User: The target is a DUF4340 domain-containing protein from Anaerolineae.

Target sequence: MNELIEVTYTSDAGSILPELQWHEEIIVNEDAVTFLRNGKTPDTKVNAGTWNVQTDEKTLQALFSALKNVDCANIKRIEPTDPPDGGGTETYILRFADETTCSLYFDPGTSYENGDFVVKPVQNFMQALAFPPEALNRYID

Starting binder: MIELIEIPFTFEGKDYTAHVQYDYEDKDVIIANIYLLEDDKKDMVLFGLVDEDELLRQAKEYFREKLQ

Predicted structure:
């Protein structure tokens, strides 16, 4: 059985001051969308938390339907020739019921041949999310 | 001293603001935050929804032009 059961997007800030460094995740399963943000130090300025994100069931089902037939073996990492400095990183992870995963890791300048079969459905899904007001500021004022 | 500096940029017809850390010694730009500024509201933007490499290129050009 090769059913898609979870979609995860992550994002990490680059090497800014430690109290400003953040890590974010959007975790999507058949029932829910979870957003979390963490800081990296005890005195972090990051607005850390874990939140449920409102989405409708049709939007969830459309995401899973778009991704269920992705051919992960046909996705190839393309190394940058002259990678930019200073960027953060992102990942896109598809997890299937048979414990296999399909993971795309983007450090600055990286691309994937055929990567849009994963990236574009996830981006379209994320554009539709309505984050709760408590999550909208990355930093505590 | 390291400051977060606001840089405007446009991507796919939308106007954004980036908060960046600029290292004057190494001339490095590191993006700390990205948001939309609409009607004096700030809406968080996921980094996966913008072309961060292009933003880094524009940010480096911004500092080259502004610090001449």

All structures and outcomes here are computed predictions, with no binding measurements behind them.

Would you keep the Ile2→Val/Leu56→Trp variant or drop it?

Advisor: Drop it; predicted binding suffers badly. In the starting binder, our template, Ile2 on the first strand grazes target Leu17, while Leu56 in the helix rests on the target's Pro84 and Gly86. The variant has no reliable docked structure. Tryptophan may be too bulky for that target loop, but neither mutation is tested alone.

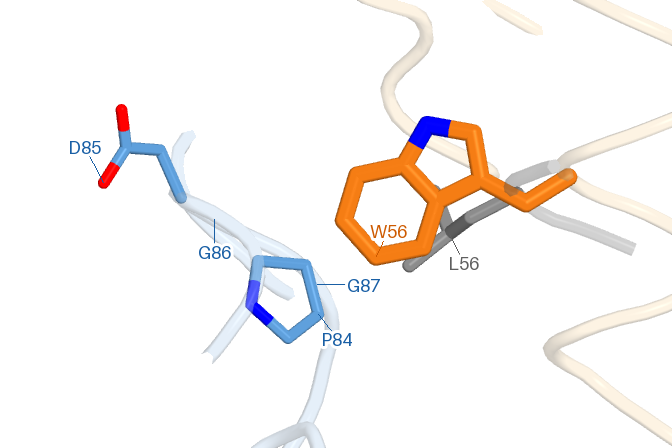
Leu56→Trp beside target Pro84 to Gly87, with the old side chain gray, the new one orange and target residues blue. Throughout, dashed lines are the polar contacts of just the one model drawn; the description keeps to bonds found in a majority of the models.

User: Is Leu49→Phe likely to make the binder stickier?

Advisor: No, likely far less sticky. Leu49, in a binder loop, lies against Gln123, Met126 and Gln127 of a target helix. With phenylalanine the complex cannot be placed with confidence, suggesting that a rigid ring fits this surface poorly.

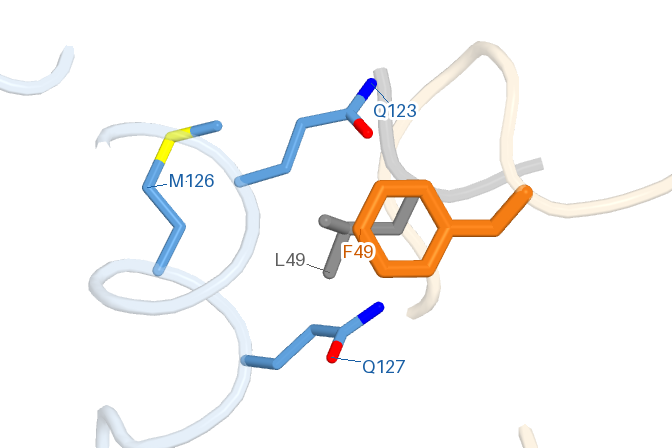
Leu49→Phe with target Gln123, Met126 and Gln127.

User: Tell me whether Gly48→Arg gains or loses affinity.

Advisor: It loses a great deal of predicted affinity. The backbone of this loop glycine hydrogen-bonds to target Tyr9 and Gln123, and the variant finds no convincing binding mode. Such a close approach probably leaves no room for a long side chain.

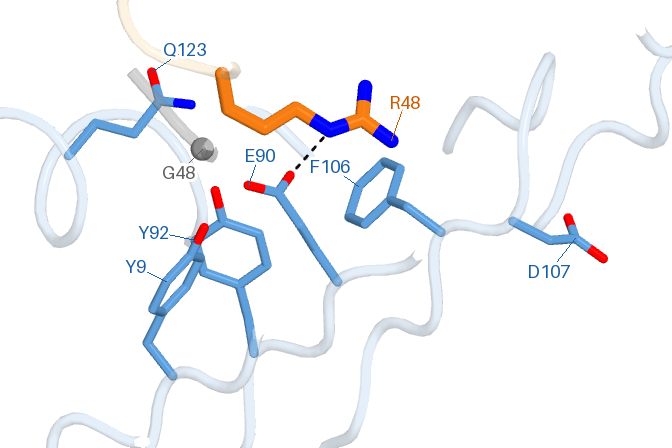
Gly48→Arg among target Tyr9, Glu90, Tyr92 and Gln123.

User: Do we keep Asn33→Asp?

Advisor: Keep it; predicted binding improves greatly, and this becomes the template. Asn33, on the binder's third strand, hydrogen-bonds to target Arg138. Aspartate is nearly the same shape but negatively charged, and it forms a salt bridge with that arginine, which plausibly explains the gain. Next door, binder Ala32 shifts its packing from target Ile16 to Tyr139.

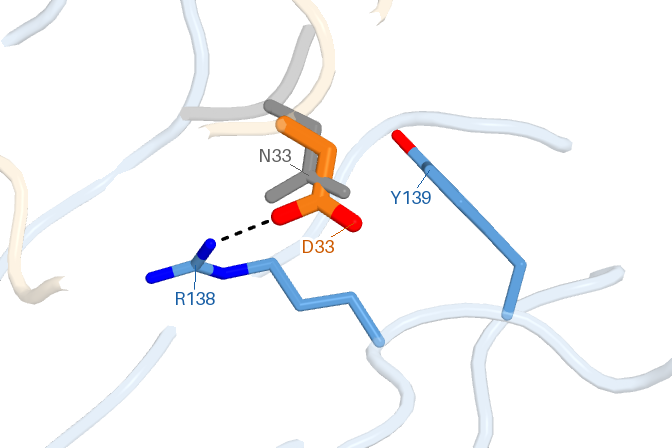
Asn33→Asp with target Arg138 and Tyr139.

User: Would Glu52→Gln/Asp53→Asn make it stickier?

Advisor: Yes, likely much stickier, so both join the template. Glu52, in the binder's helix, sits near target Glu90, like charge against like. Neutral glutamine hydrogen-bonds to Glu90 instead and retains the bond to the target's Gly88 backbone. Asn53 settles against target Pro84, which aspartate only brushes, and binder Ile31 gains a backbone bond to target Gly86. Removing negative charge near this acidic stretch probably helps, though the credit belongs to the pair.

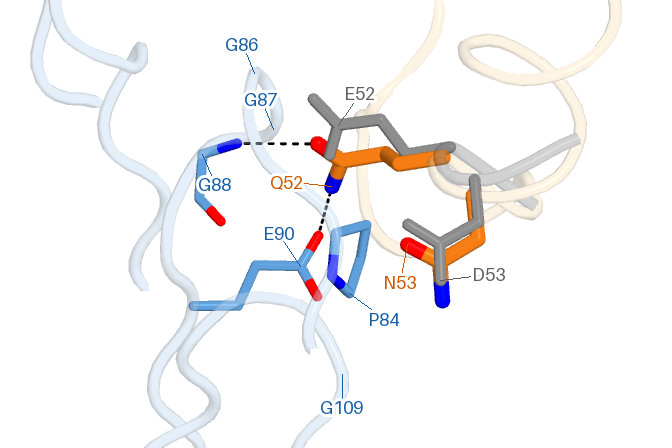
Glu52→Gln/Asp53→Asn with target Pro84, Gly88 and Glu90.

User: Does Met44→Phe/Leu56→Lys gain or lose affinity?

Advisor: Neither; predicted affinity is about the same, and the template stands. On the binder's fourth strand, Phe44 retains methionine's contacts with target Phe35, Phe131 and Leu136 and adds Ala135 and Arg138. Lys56 trades packing on target Gly86 for a hydrogen bond to the Asp85 backbone. However, binder Ile31 and Gln52 lose their bonds to the same target loop, so gains and losses may cancel.

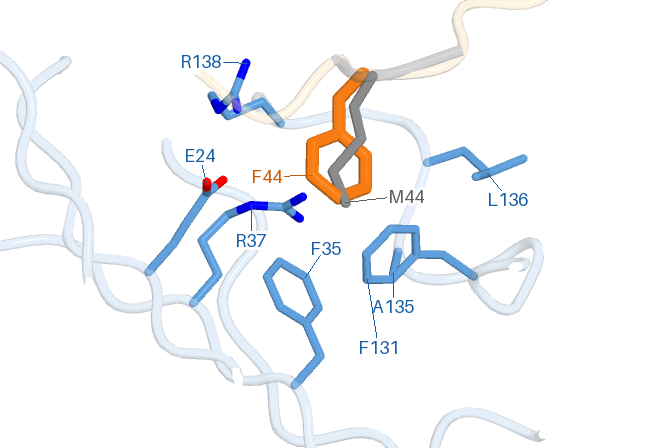
Met44→Phe with target Phe35, Phe131, Ala135, Leu136 and Arg138.

User: Keep or drop Asn53→Ile?

Advisor: Drop it; modelled binding falls sharply. Asn53 leans on target Pro84 from the binder's helix, and isoleucine yields no trustworthy complex. A greasy side chain might seem suited to proline, but its branching may fit badly here.

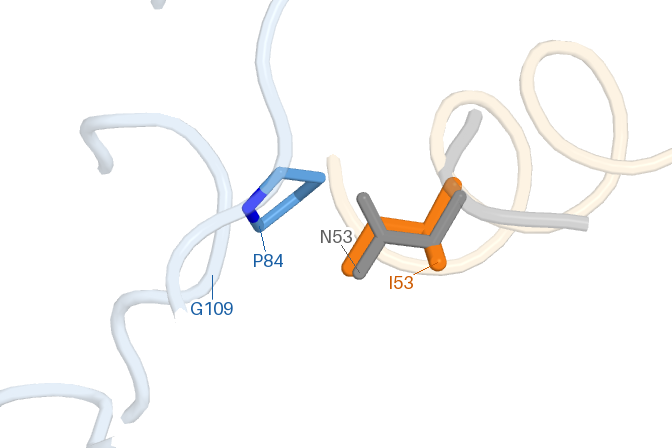
Asn53→Ile, overlaid on the template's pose, near target Pro84 and Gly109.

User: Is Ala32→Leu likely to be stickier?

Advisor: No, likely much less sticky. Ala32, on the third strand, touches target Ile16 while its backbone hydrogen-bonds to target Trp22 and Tyr139. Leucine still reaches Ile16 but loses the Trp22 bond, and binder Leu4 and Gln21 let go of target Leu20, Ile16 and Leu17. The extra bulk seems to pry the surfaces apart.

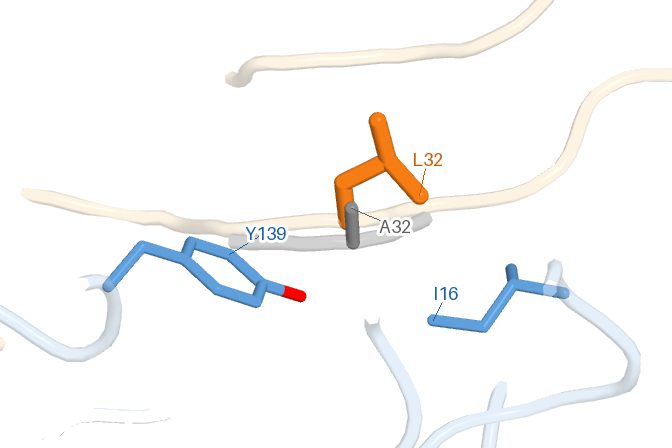
Ala32→Leu with target Ile16 and Tyr139.

User: What does Asp43→Glu do to affinity?

Advisor: Predicted affinity drops steeply. Asp43, on the fourth strand, only skims target Leu136, and glutamate makes no lasting contact. Elsewhere, several contacts disappear, including the bond from binder Gln52 to target Glu90. The local contacts don't explain so large an effect.

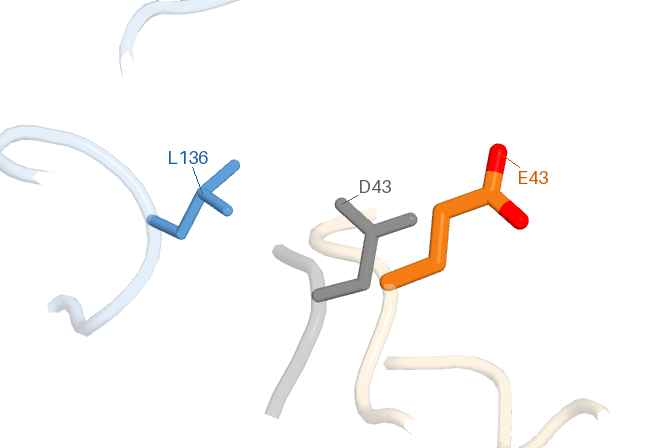
Asp43→Glu near target Leu136.

User: Would you keep Ile30→Asn/Phe47→Asn?

Advisor: No, drop it; predicted binding suffers. Ile30, on the third strand, spans target Gly14, Ser15, Ile16 and Gly86, whereas asparagine holds only Ser15, with a backbone hydrogen bond. In the binder's loop, Phe47 lies against target Trp22 and Arg138, and asparagine retains only Trp22. The new polar contact apparently cannot repay the packing lost at two sites.

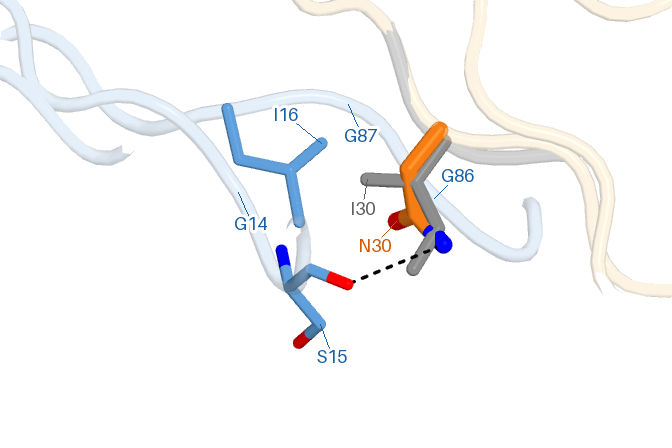
Ile30→Asn with target Gly14, Ser15, Ile16 and Gly86.

User: Does Ile30→Lys/Lys42→His make it stickier?

Advisor: No, likely unchanged, so the template stays. Lys30 loses target Gly14 but still covers Ser15, Ile16 and Gly86, presumably using its long hydrocarbon stem. His42, on the fourth strand, preserves the contact with target Asn137 and adds a hydrogen bond to it. Both may be harmless, or one may offset the other.

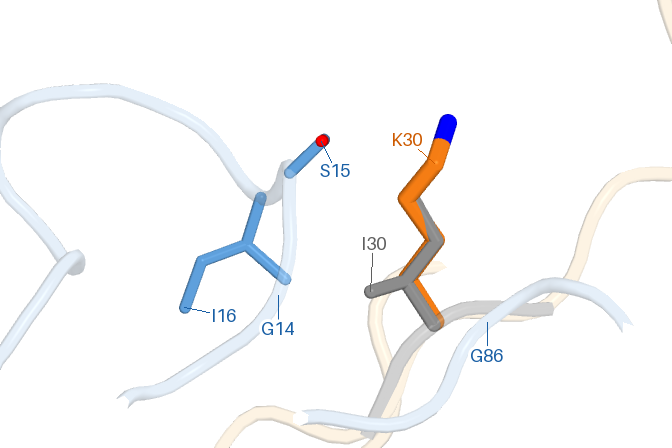
Ile30→Lys with target Gly14, Ser15, Ile16 and Gly86.

User: Tell me whether Val45→Thr gains or loses affinity.

Advisor: It loses heavily in the prediction, with no dependable pose. Val45, in the binder's loop, hydrogen-bonds to target Arg138 through its backbone, which threonine could do too. The contacts offer no explanation, though a hydroxyl in place of a methyl might unsettle the loop.

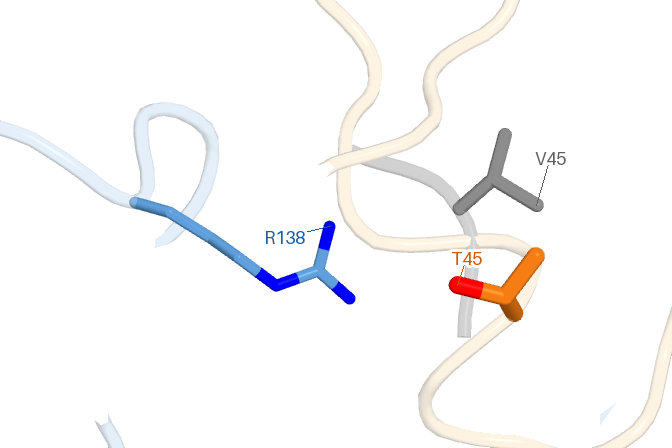
Val45→Thr, superimposed on the template's pose, beside target Arg138.

User: Is Phe47→Trp one to keep or drop?

Advisor: Drop it; computed binding is far weaker. The larger ring still meets target Trp22 and reaches Ala13 and Gly88, but it leaves Arg138. Binder Gln52 also loses its bond to target Glu90. The new contacts appear to come at the expense of more useful ones.

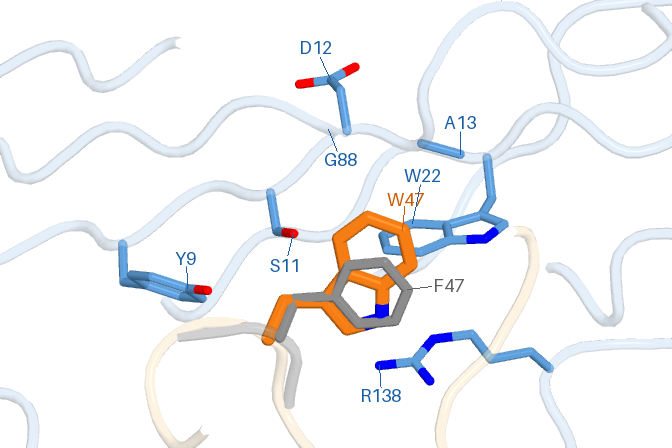
Phe47→Trp with target Ala13, Trp22, Gly88 and Arg138.

User: Is Gln52→Tyr likely to add stickiness?

Advisor: No, it is likely far less sticky. Tyrosine lies against target Gly87 and gives up both of glutamine's hydrogen bonds, to Gly88 and Glu90. Binder Ile31 and Leu56 also lose hold of target Gly86. This position seems to need a slim hydrogen-bonding side chain, beyond simply being uncharged.

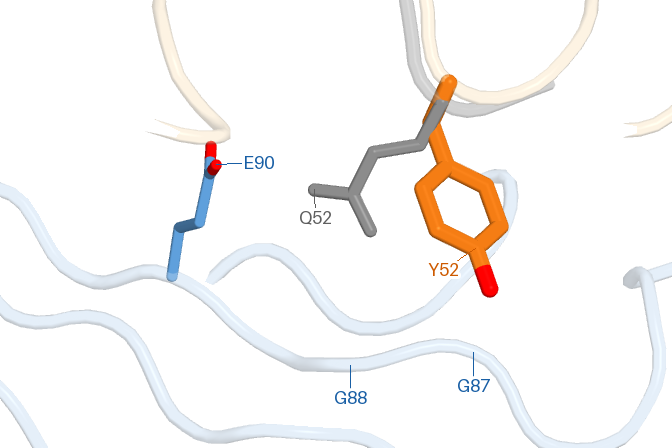
Gln52→Tyr with target Gly87, Gly88 and Glu90.

User: Does affinity rise or fall with Ala32→Glu/Ile34→Leu?

Advisor: It is predicted to fall a long way. Both third-strand positions keep their backbone bonds, 32 to target Trp22 and Tyr139, and 34 to target Arg138. Glu32 even adds packing on Tyr139. Yet binder Leu4 loses target Leu20, binder Gln52 loses target Glu90, and binder Asp28 comes near the like-charged target Asp85. Crowding at 32 would echo Ala32→Leu, but Leu34 could contribute.

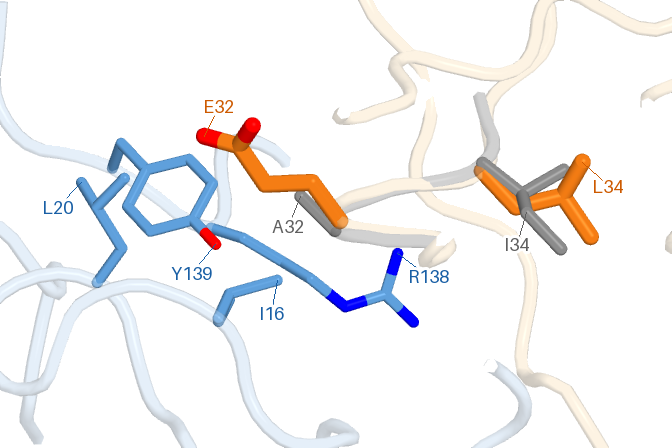
Ala32→Glu/Ile34→Leu with target Ile16, Leu20, Arg138 and Tyr139.

User: Would you keep or drop Phe47→His/Leu56→Ile?

Advisor: Drop it; predicted binding weakens. His47 stays against target Trp22 but replaces packing on Arg138 with a hydrogen bond. Ile56 touches target Gly86 just as leucine does. That points tentatively to the smaller, more polar ring, although isoleucine is also less comfortable in a helix.

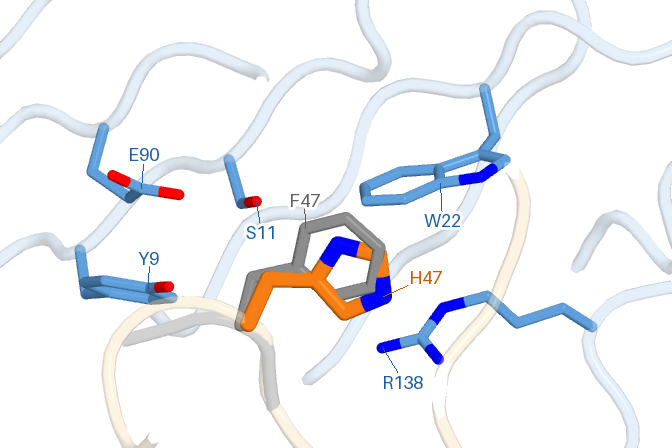
Phe47→His with target Trp22 and Arg138.

User: Would Leu46→Phe/Phe47→His be stickier?

Advisor: No, likely much less sticky. Leu46, in the binder's loop, nestles against the target's hydrophobic Ile26, Met126 and Phe131. Phenylalanine retains these and adds target Tyr9, but His47 now touches only target Trp22. Binder Ile31 and Ala32 lose backbone bonds to target Gly86 and Tyr139. The bigger residue at 46 may displace the binder, though its effect is not isolated.

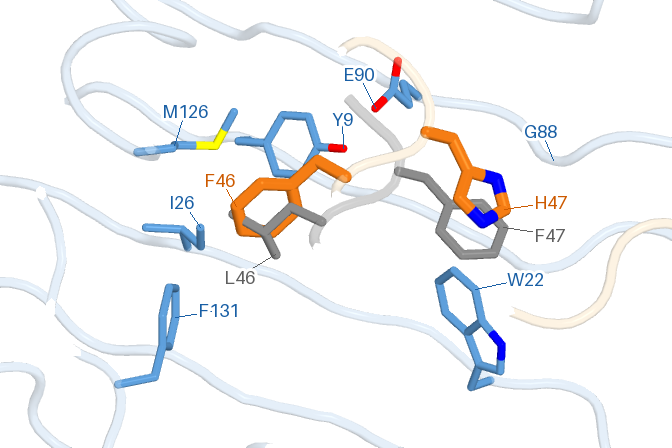
Leu46→Phe/Phe47→His with target Tyr9, Trp22, Ile26, Met126 and Phe131.

User: Tell me whether Ala32→Ser gains or loses affinity.

Advisor: It loses a lot of predicted affinity. Serine preserves the packing on target Ile16 and both backbone bonds, and it also touches target Tyr139, so the contacts don't account for the loss. Perhaps this snug, nonpolar spot tolerates neither added size nor an unpaired hydroxyl.

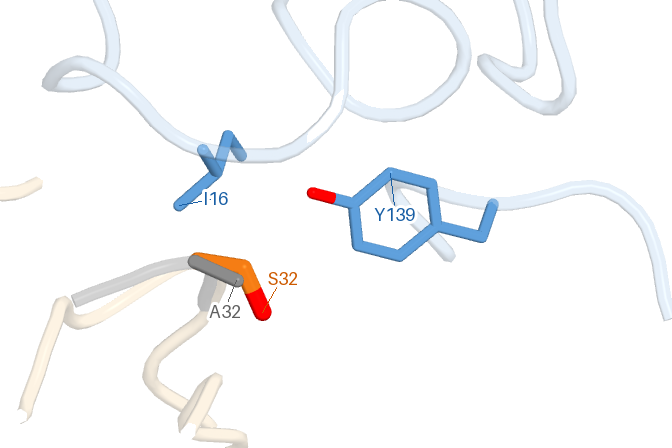
Ala32→Ser with target Ile16 and Tyr139.

User: Keep or drop Ile30→Val/Leu56→Lys?

Advisor: Drop it; modelled binding suffers. The shorter Val30 still covers target Gly14, Ser15 and Ile16 but no longer reaches Gly86. Lys56 also leaves Gly86 and only grazes target Asp85. Binder Ile31 and Gln52 lose their bonds to that loop's backbone, as in the other Lys56 variant, so a looser grip on the loop is a plausible cause.

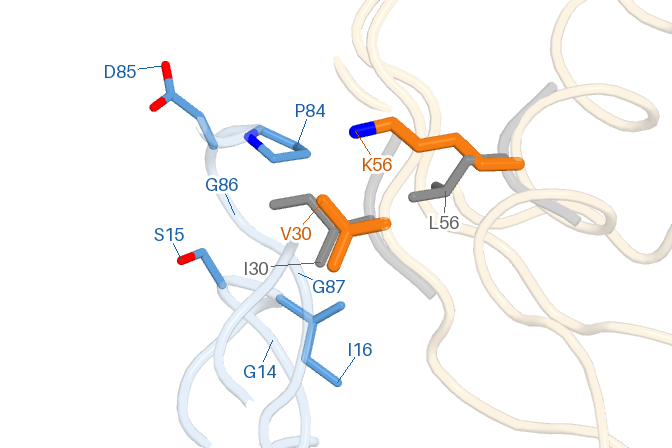
Ile30→Val/Leu56→Lys with target Gly14 to Ile16 and Pro84 to Gly87.

User: Which design comes out best overall?

Advisor: The one carrying Asn33→Asp/Glu52→Gln/Asp53→Asn. It is predicted to bind far better than the starting binder, with a confidently modelled interface.

Its sequence is: MIELIEIPFTFEGKDYTAHVQYDYEDKDVIIADIYLLEDDKKDMVLFGLVDQNELLRQAKEYFREKLQ

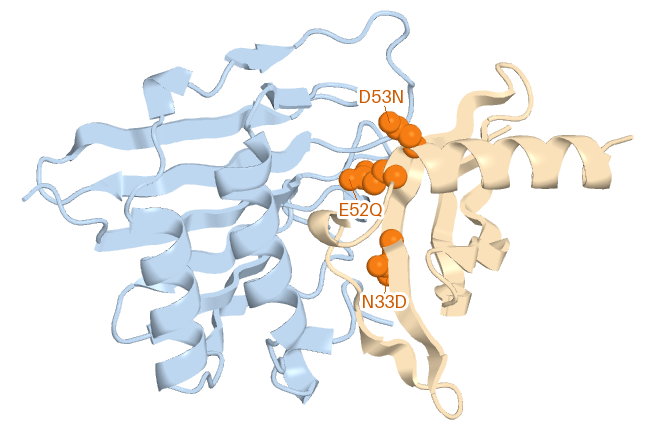
The final complex, with the target pale blue, the binder pale orange and the side chains that differ from the start as orange spheres.

User: What does this target want from a binder?

Advisor: The predictions favor matched charges around a closely fitted core. Binder position 33 wants aspartate to pair with target Arg138, which also bonds to the binder's backbone at 34 and 45. Facing the target loop from Pro84 to Gly88 and nearby Glu90, the neutral amides Gln52 and Asn53 together beat two acids.

For packing, they favor binder Leu46 against target Ile26, Met126 and Phe131, Phe47 against target Trp22 and Arg138, and Leu49 on the target helix. Binder Met44 covers target Phe35, Phe131 and Leu136, while binder Ile30 and Leu56 hold target Gly86. Positions 30, 42 and 44 show some latitude, though only in paired mutations.

The binder's Ala32 and Gly48 are best left small, where its backbone bonds directly to the target. The predictions argue against larger rings at 47, 49 and 52, isoleucine at 53, and even the mild-looking Asp43→Glu and Val45→Thr. An added contact is no reason to expect tighter binding if it disturbs the existing fit.